Reading the interface between a nanobody and a bacterial Rieske domain

Target, a Rieske domain-containing protein: MKDGSRLNEVLLIRLESDALAPETRPYAPEGIVAYSAICTHEGCEVSAWRAEAKILECPCHASLFDPRDSARVVSGPARKRLSRLPLKIVDGALVAGGGFSGRVGFQPG

Starting nanobody: QVQLVESGGGLVQVGGSLRLSCVVSGSISRFGLIGWYRQAPGKRREMVADINSFGSTNYAGSVKGRFTISRDNAKKTSYLQMNNVKPEDTGVYYCRLLNVLDYWGQGTQVTVSS

Backbone model:
Amino acid sequence: MKDGSRLNEVLLIRLESDALAPETRPYAPEGIVAYSAICTHEGCEVSAWRAEAKILECPCHASLFDPRDSARVVSGPARKRLSRLPLKIVDGALVAGGGFSGRVGFQPG
Amino acid sequence: QVQLVESGGGLVQVGGSLRLSCVVSGSISRFGLIGWYRQAPGKRREMVADINSFGSTNYAGSVKGRFTISRDNAKKTSYLQMNNVKPEDTGVYYCRLLNVLDYWGQGTQVTVSS
């Protein structure tokens, strides 16, 4: 990988707070979740949205991630969830509360 | 090929209970996000409930506290327990498996009568 800026691409999604899994809520102020935009299957951009089901889709091979449940994989070839970026509100502004929860994107080996 | 077959629909009195089942058959890579949708005559199909493979659930506001979705991963089956049913619950209930392809069942009729 020659450019790390793509690895920092983030998806921001506002969801109903009571629809979030309990383990997701502490990182999602006002129902706003942040995940890496880089698919864990082969590193494509997670750029599609299945609106009726509120599911994130990587269009390369249709890996599906549930943003209400820490972007865990619910279908397709990915085996690991998207990395989570914890958020917090400081002085009315939404900011990162830390770094990604794991390695971003495809992981060799 | 993947098939979804709903069962358990029928006539139920207001305030009564009914349990729907959806069996997924065929070769799928994952029994992932499965849900129930319904369509009343003259209305758009709407989400009722869904449940992911980790057990996380979501419900339409109109059914919270009355309906419960569950799944049996070994049987590749989802259940919708409908309690305290109301006339507005009348409609055709469809199960949907969200996968590489978006699979739908044929539907089962639920009719709530007084």
């Amino acid at each position: 990988m020659k450019d790390g800026s793509r690895l920092n691409e983030v998806l921001l999604i506002r969801l109903e707070s009571d629809a979030l899994a309990p383990e997701t809520r502490p990182y999602a102020p006002e129902g706003i979740v942040a995940y890496s935009a880089i698919c864990t299957h082969e590193g494509c951009e997670v750029s599609a949205w299945r609106a009726e089901a509120k599911i994130l889709e990587c269009p390369c091979h249709a890996s599906l991630f549930d943003p209400r449940d820490s972007a865990r994989v619910v279908s397709g070839p990915a085996r690991k969830r998207l990395s989570r970026l914890p958020l917090k509100i400081v002085d009315g502004a939404l900011v990162a509360g830390g770094g990604f929860s794991g390695r971003v994107g495809f992981q060799p080996g | 090929q993947v098939q979804l077959v709903e069962s358990g629909g029928g006539l139920v009195q207001v305030g009564g209970s009914l349990r729907l089942s959806c069996v997924v058959s065929g070769s799928i890579s994952r029994f992932g996000l499965i849900g129930w949708y319904r369509q009343a005559p003259g209305k758009r199909r709407e989400m009722v409930a869904d449940i992911n493979s980790f057990g996380s659930t979501n419900y339409a506001g109109s059914v919270k506290g009355r309906f419960t979705i569950s799944r049996d991963n070994a049987k590749k089956t989802s259940y919708l327990q409908m309690n305290n049913v109301k006339p507005e619950d009348t409609g055709v209930y469809y199960c949907r498996l969200l996968n590489v392809l978006d699979y739908w069942g044929q539907g089962t009729q639920v009719t709530v009568s007084s």

The site is mostly loops and strands. The target offers charged side chains (Asp18, Arg50, Glu52, Asp66, Arg68, Asp69, Arg72), nonpolar ones (Ala53, Ile55, Ala62, Leu64) and a loop running from Val73 to Pro77. Numbering is sequential along each chain, with no antibody scheme applied. Every structure and binding outcome here is computed, not measured. Each variant builds on the working design, meaning the best so far, and is compared with it.

With tryptophan in place of the binder's Val100, the target is predicted to be bound far worse. Valine sits in CDR3 against the target's Ala62, its backbone hydrogen-bonded to the target's Arg50. The variant has no reliable pose, so it is only an inference that the rigid indole fits badly here.

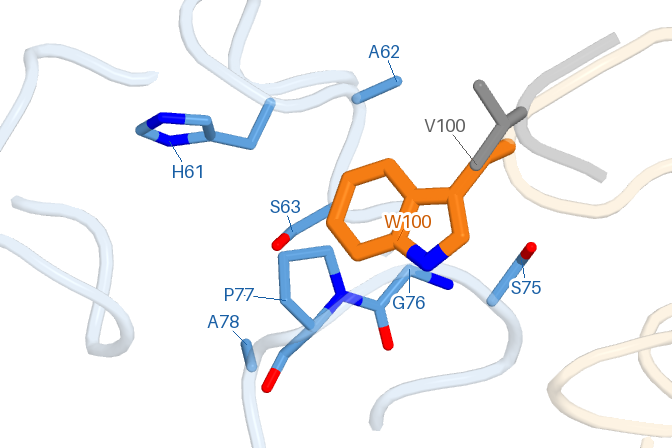
Tryptophan in place of Val100, overlaid on the earlier pose near the target's His61, Ala62 and Ser75, with the old side chain gray, the new one orange and target residues blue. Each close-up shows one of several predicted models, with close polar atoms joined by dashes; the text follows the consensus of the predictions, so the two can differ.

Modelling aspartate in place of the binder's Gly32, serine in place of Asp50 and leucine in place of Arg96 puts the variant far below the working design. No dependable pose emerges. The binder's Asp50 and Arg96 form salt bridges with the target's Arg68 and Glu52, which neither replacement can do. Aspartate also brings charge near the target's Val74.

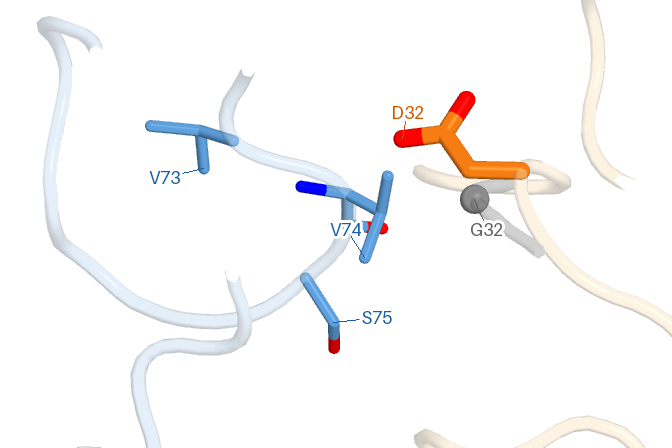
Aspartate in place of Gly32, beside the target's Val73, Val74 and Ser75.

If the binder takes lysine in place of Leu33, arginine in place of Ser56 and alanine in place of Val100, the working design is expected to remain much the better binder. The pose is again uncertain. Lysine may put charge against the target's Ile55, arginine replaces a small hydrogen-bond partner of its Asp69, and alanine offers its Ala62 less surface.

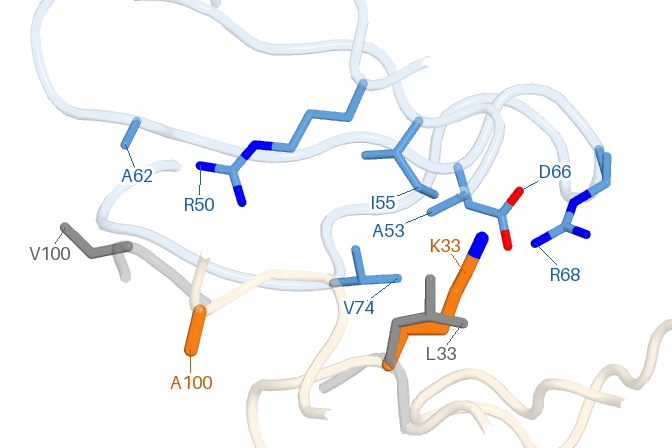
Alanine in place of Val100 and lysine in place of Leu33, overlaid on the earlier pose near the target's Ile55 and Ala62.

Consider phenylalanine in place of the binder's Leu33, asparagine in place of Ser53 and histidine in place of Phe54, which together improve predicted binding. In CDR1, leucine rests only on the target's Ile55, while the broader ring also covers its Ala53 and Val74. In CDR2, asparagine meets the target's Val74, which serine hardly reaches. Histidine keeps phenylalanine's contact with the target's Arg72 and, being a polar ring, adds hydrogen bonds to it and to the Val73 backbone. All three carry forward.

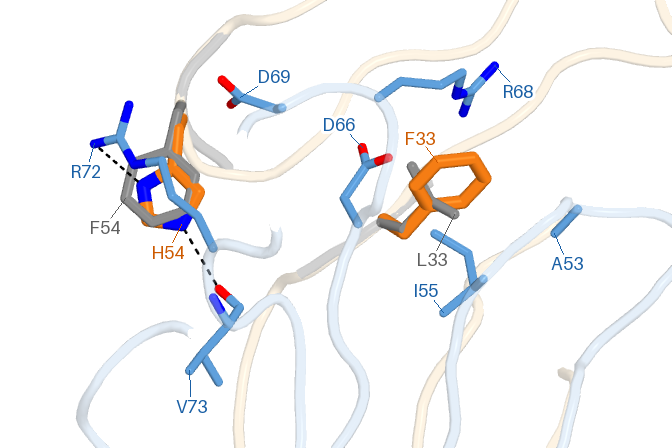
Phenylalanine in place of Leu33 and histidine in place of Phe54, with the target's Ala53, Ile55, Arg72 and Val73.

Histidine in place of the binder's Arg30, leucine in place of Ser56 and serine in place of Arg96 are likely, as a set, to be detrimental to binding. Leucine extends serine's contact with the target's Asp69 to its Ala21 and Arg68. The other two lose what were only glancing contacts. Elsewhere, the binder's Arg45 loses its salt bridge to the target's Glu52, and its Leu98 trades the target's Arg50 and Ile55 for Ala53.

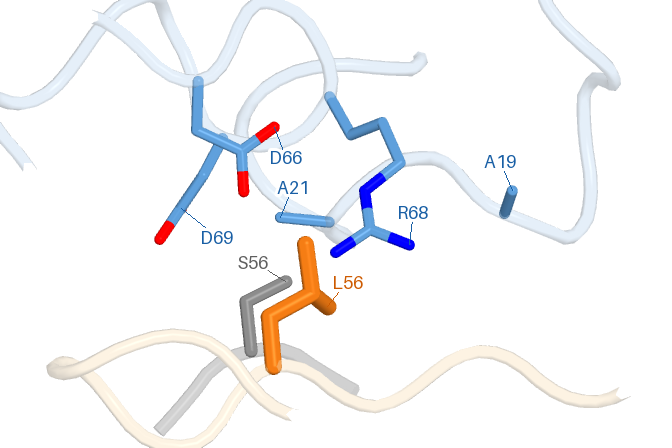
Leucine in place of Ser56, near the target's Ala21, Arg68 and Asp69.

With glycine in place of the binder's Arg30, glutamate in place of Asp50 and glutamate in place of Asp102, predicted binding is far worse, and the pose is unreliable. The aspartates pair with the target's Arg68 and Arg50, respectively. Glutamate keeps the charge but may overshoot, while glycine may loosen CDR1.

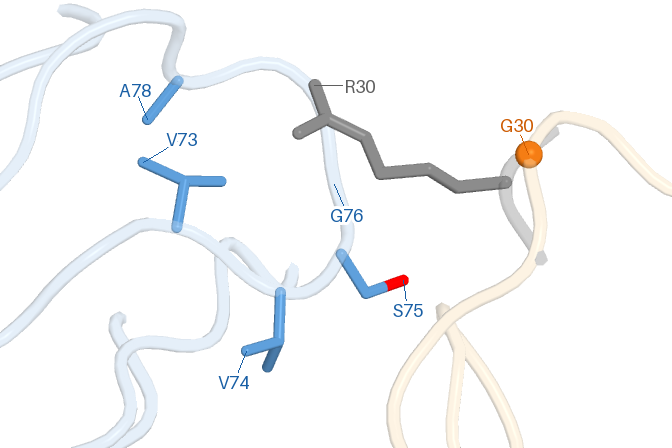
Glycine in place of Arg30, overlaid on the earlier pose beside the target's Val74, Ser75 and Gly76.

Modelling leucine in place of the binder's Ser56, this time alone, puts the variant above the working design. Leucine again spans the target's Ala21, Arg68 and Asp69, a reminder that charged residues have carbon stems to lean on. The binder's Arg96 also regains its salt bridge with the target's Glu52. Leucine is kept, and the earlier loss probably came from histidine at 30, serine at 96 or both.

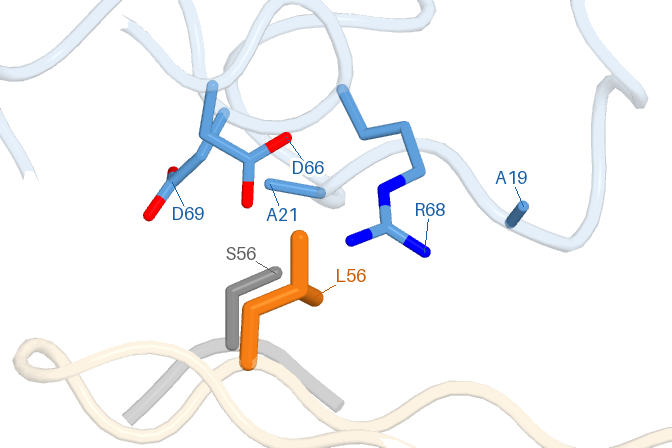
Leucine in place of Ser56, among the target's Ala21, Asp66, Arg68 and Asp69.

If CDR3 takes threonine in place of Asn99, arginine in place of Val100 and asparagine in place of Leu101, the working design is predicted to be outperformed. The binder's backbone at 99 and 100 still bonds to the target's Arg50. Arginine lies on the target's Ala62 and reaches the backbone of its His61, a plausible benefit of a long, flexible hydrogen-bond donor. Position 101 goes from marginal contact to none that lasts. All three are kept.

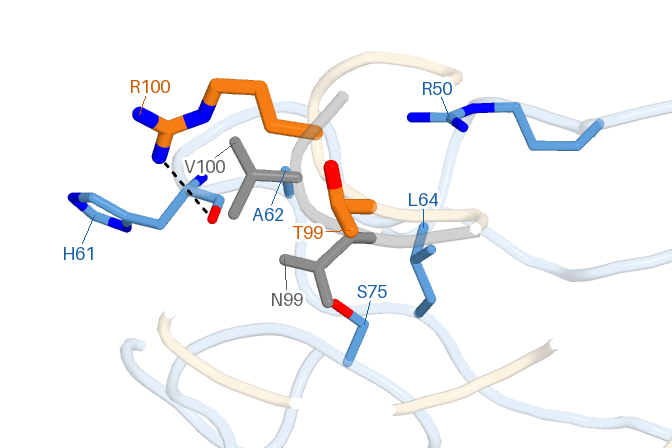
Arginine in place of Val100 and threonine in place of Asn99, with the target's Arg50, His61 and Ala62.

Consider asparagine in place of the binder's Arg30 and isoleucine in place of Leu98, which improve modelled binding. Where arginine only brushes the target's loop, the short amide hydrogen-bonds to its Ser75 and Val74 backbone. The binder's Asn53 and Arg100 gain bonds to that loop too. These gains apparently outweigh the losses: isoleucine keeps the target's Arg50 but leaves Ile55 and Leu64, the binder's Arg100 leaves the target's Ala62, and the binder's Asp102 loses its salt bridge. Both changes carry forward.

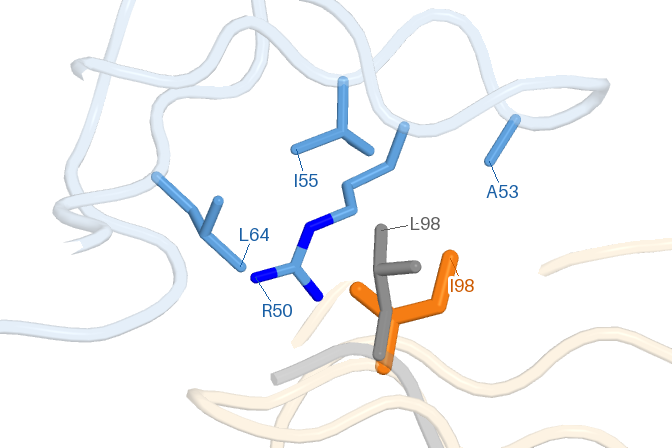
Isoleucine in place of Leu98, near the target's Arg50, Ile55 and Leu64.

Leucine in place of the binder's Phe33, glycine in place of Thr99 and glutamine in place of Arg100 are likely to harm binding. Leucine gives up the target's Ala53. Glycine and glutamine keep the backbone bonds to its Arg50, and glutamine touches its Ala62, but their predecessors' bonds to its Ser75 and His61 disappear. Despite new contacts elsewhere, the binder's Asn30 and Asn53 also release the target's Val74 backbone.

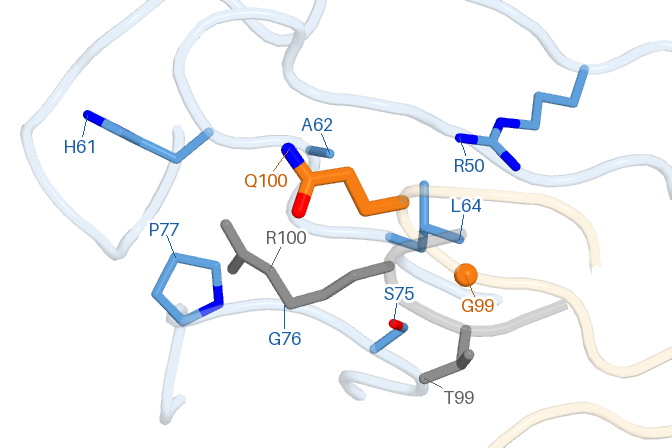
Glutamine in place of Arg100 and glycine in place of Thr99, with the target's Arg50, His61, Ala62 and Ser75.

With only isoleucine in place of the binder's Phe33, the target is expected to be bound less well. Isoleucine touches the target's Ile55 and Val74 but misses its Ala53, and the binder's Asn30 loses both hydrogen bonds. The ring's shape seems to matter beyond being hydrophobic, perhaps by positioning CDR1.

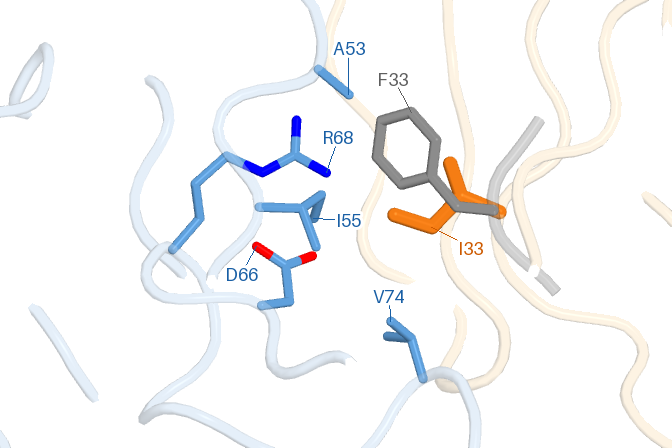
Isoleucine in place of Phe33, beside the target's Ala53, Ile55 and Val74.

Modelling asparagine in place of the binder's Thr99 and proline in place of Arg100 puts the variant below the working design. Asparagine only grazes the target's Ser75, losing threonine's bonds to it and Arg50. Proline keeps the backbone bond to the target's Arg50 and nestles against its Ala62 and Leu64, but drops the bonds to its His61 and Ser75. Nonpolar contact apparently fails to repay the lost hydrogen bonds.

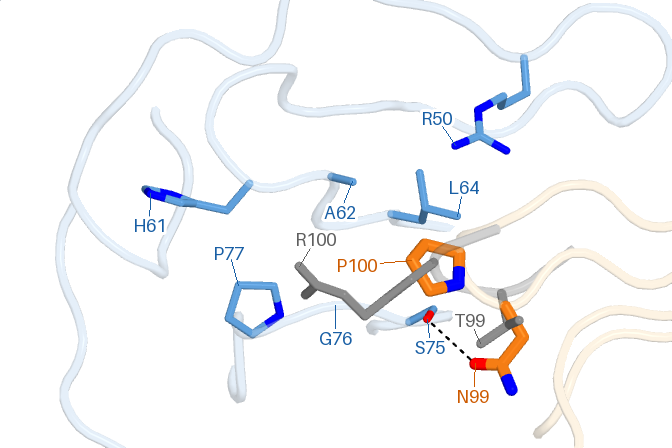
Proline in place of Arg100 and asparagine in place of Thr99, near the target's Arg50, Ala62, Leu64 and Ser75.

If the binder takes alanine in place of Gly32, glutamine in place of Asp50 and isoleucine in place of Leu56, the working design is predicted to stay ahead. Alanine makes firmer contact with the target's Val74. Neutral glutamine, however, trades the salt bridge with the target's Arg68 for a hydrogen bond to its Ala53 backbone, and isoleucine also leaves that arginine. A weaker hold on it is one plausible cause.

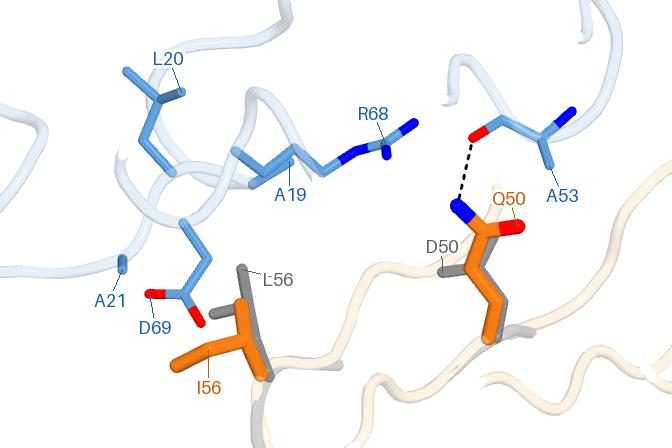
Isoleucine in place of Leu56 and glutamine in place of Asp50, with the target's Ala21, Ala53, Arg68 and Asp69.

Consider aspartate in place of the binder's Asn53, which worsens predicted binding. It gains a salt bridge with the target's Arg72 but loses asparagine's hydrogen bonds to the target's Val73 and Val74 backbone. The binder's Asn30 and His54 also lose bonds to that loop. An amide can donate hydrogen bonds and a carboxylate cannot, which probably matters more here than pairing charges.

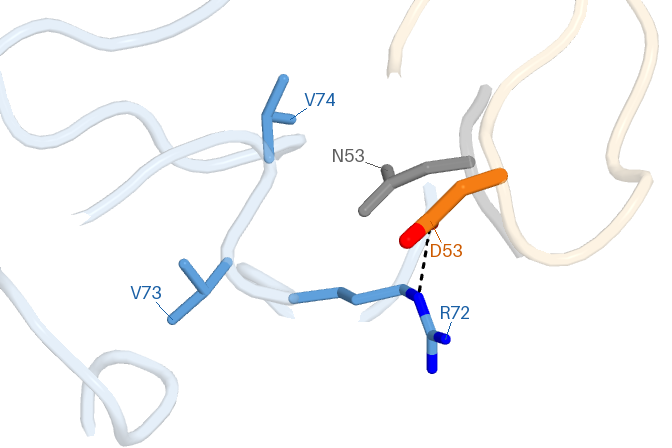
Aspartate in place of Asn53, beside the target's Arg72, Val73 and Val74.

Glycine in place of the binder's Ile98, lysine in place of Arg100 and proline in place of Asn101 are likely to be very detrimental to binding. Glycine removes the side chain resting on the target's Arg50, and proline makes no lasting contact. Lysine pairs with the target's Glu57 but loses arginine's hydrogen bonds. Both it and the binder's Arg96 sit close to the target's Arg50, where like charges presumably repel.

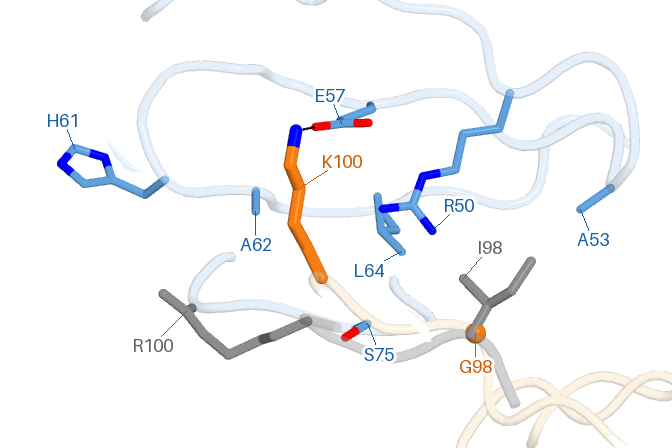
Lysine in place of Arg100 and glycine in place of Ile98, with the target's Arg50, Glu57 and Ala62.

With tyrosine in place of the binder's Asn52, valine in place of Thr99 and leucine in place of Arg100, predicted binding is far worse. No trustworthy pose remains to explain it. Tyrosine may be too bulky where asparagine bonds to the target's Asp66 and Asp69, and the other two side chains cannot form hydrogen bonds.

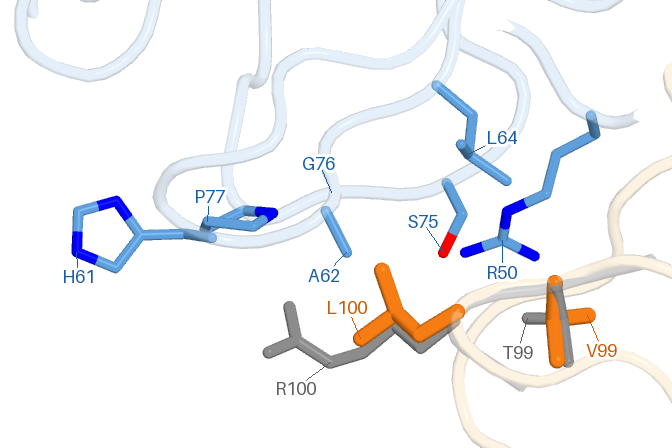
Leucine in place of Arg100 and valine in place of Thr99, overlaid on the earlier pose near the target's Arg50, His61 and Ser75.

The best design overall is the working design completed by Asn30 and Ile98. It is predicted to bind far better than the start, with a confidently modelled interface.

Its sequence: QVQLVESGGGLVQVGGSLRLSCVVSGSISNFGFIGWYRQAPGKRREMVADINNHGLTNYAGSVKGRFTISRDNAKKTSYLQMNNVKPEDTGVYYCRLITRNDYWGQGTQVTVSS

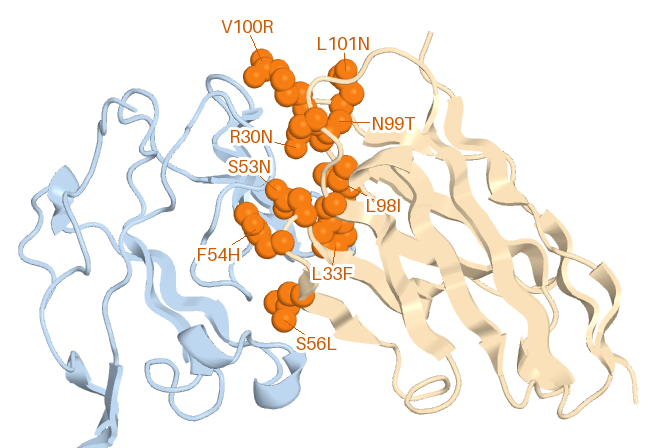
The final complex, with the target pale blue, the binder pale orange and side chains that differ from the start as orange spheres.

So what does this target want? The predictions favor hydrogen-bond donors along its Val73 to Ser75 loop, supplied by the binder's Asn30, Asn53, His54 and Thr99. They favor an aromatic ring at binder position 33, over the target's Ala53 and Ile55, and leucine at 56, across its Ala21, Arg68 and Asp69. In CDR3, the preferred design rests Ile98 on the target's Arg50, bonds to that arginine through the backbone at 99 and 100, and reaches the target's His61 with Arg100. It also keeps the binder's Asp50 paired with the target's Arg68, Asn52 with Asp66 and Asp69, and framework Arg45 and Lys64 with Glu52 and Asp18.

The clearest changes to avoid, each tried alone, are tryptophan at binder position 100, isoleucine at 33 and aspartate at 53. Less certainly, since they come from combined changes, the predictions also disfavor replacing the binder's Asp50 or Asn52 and crowding the target's Arg50 with positive charge.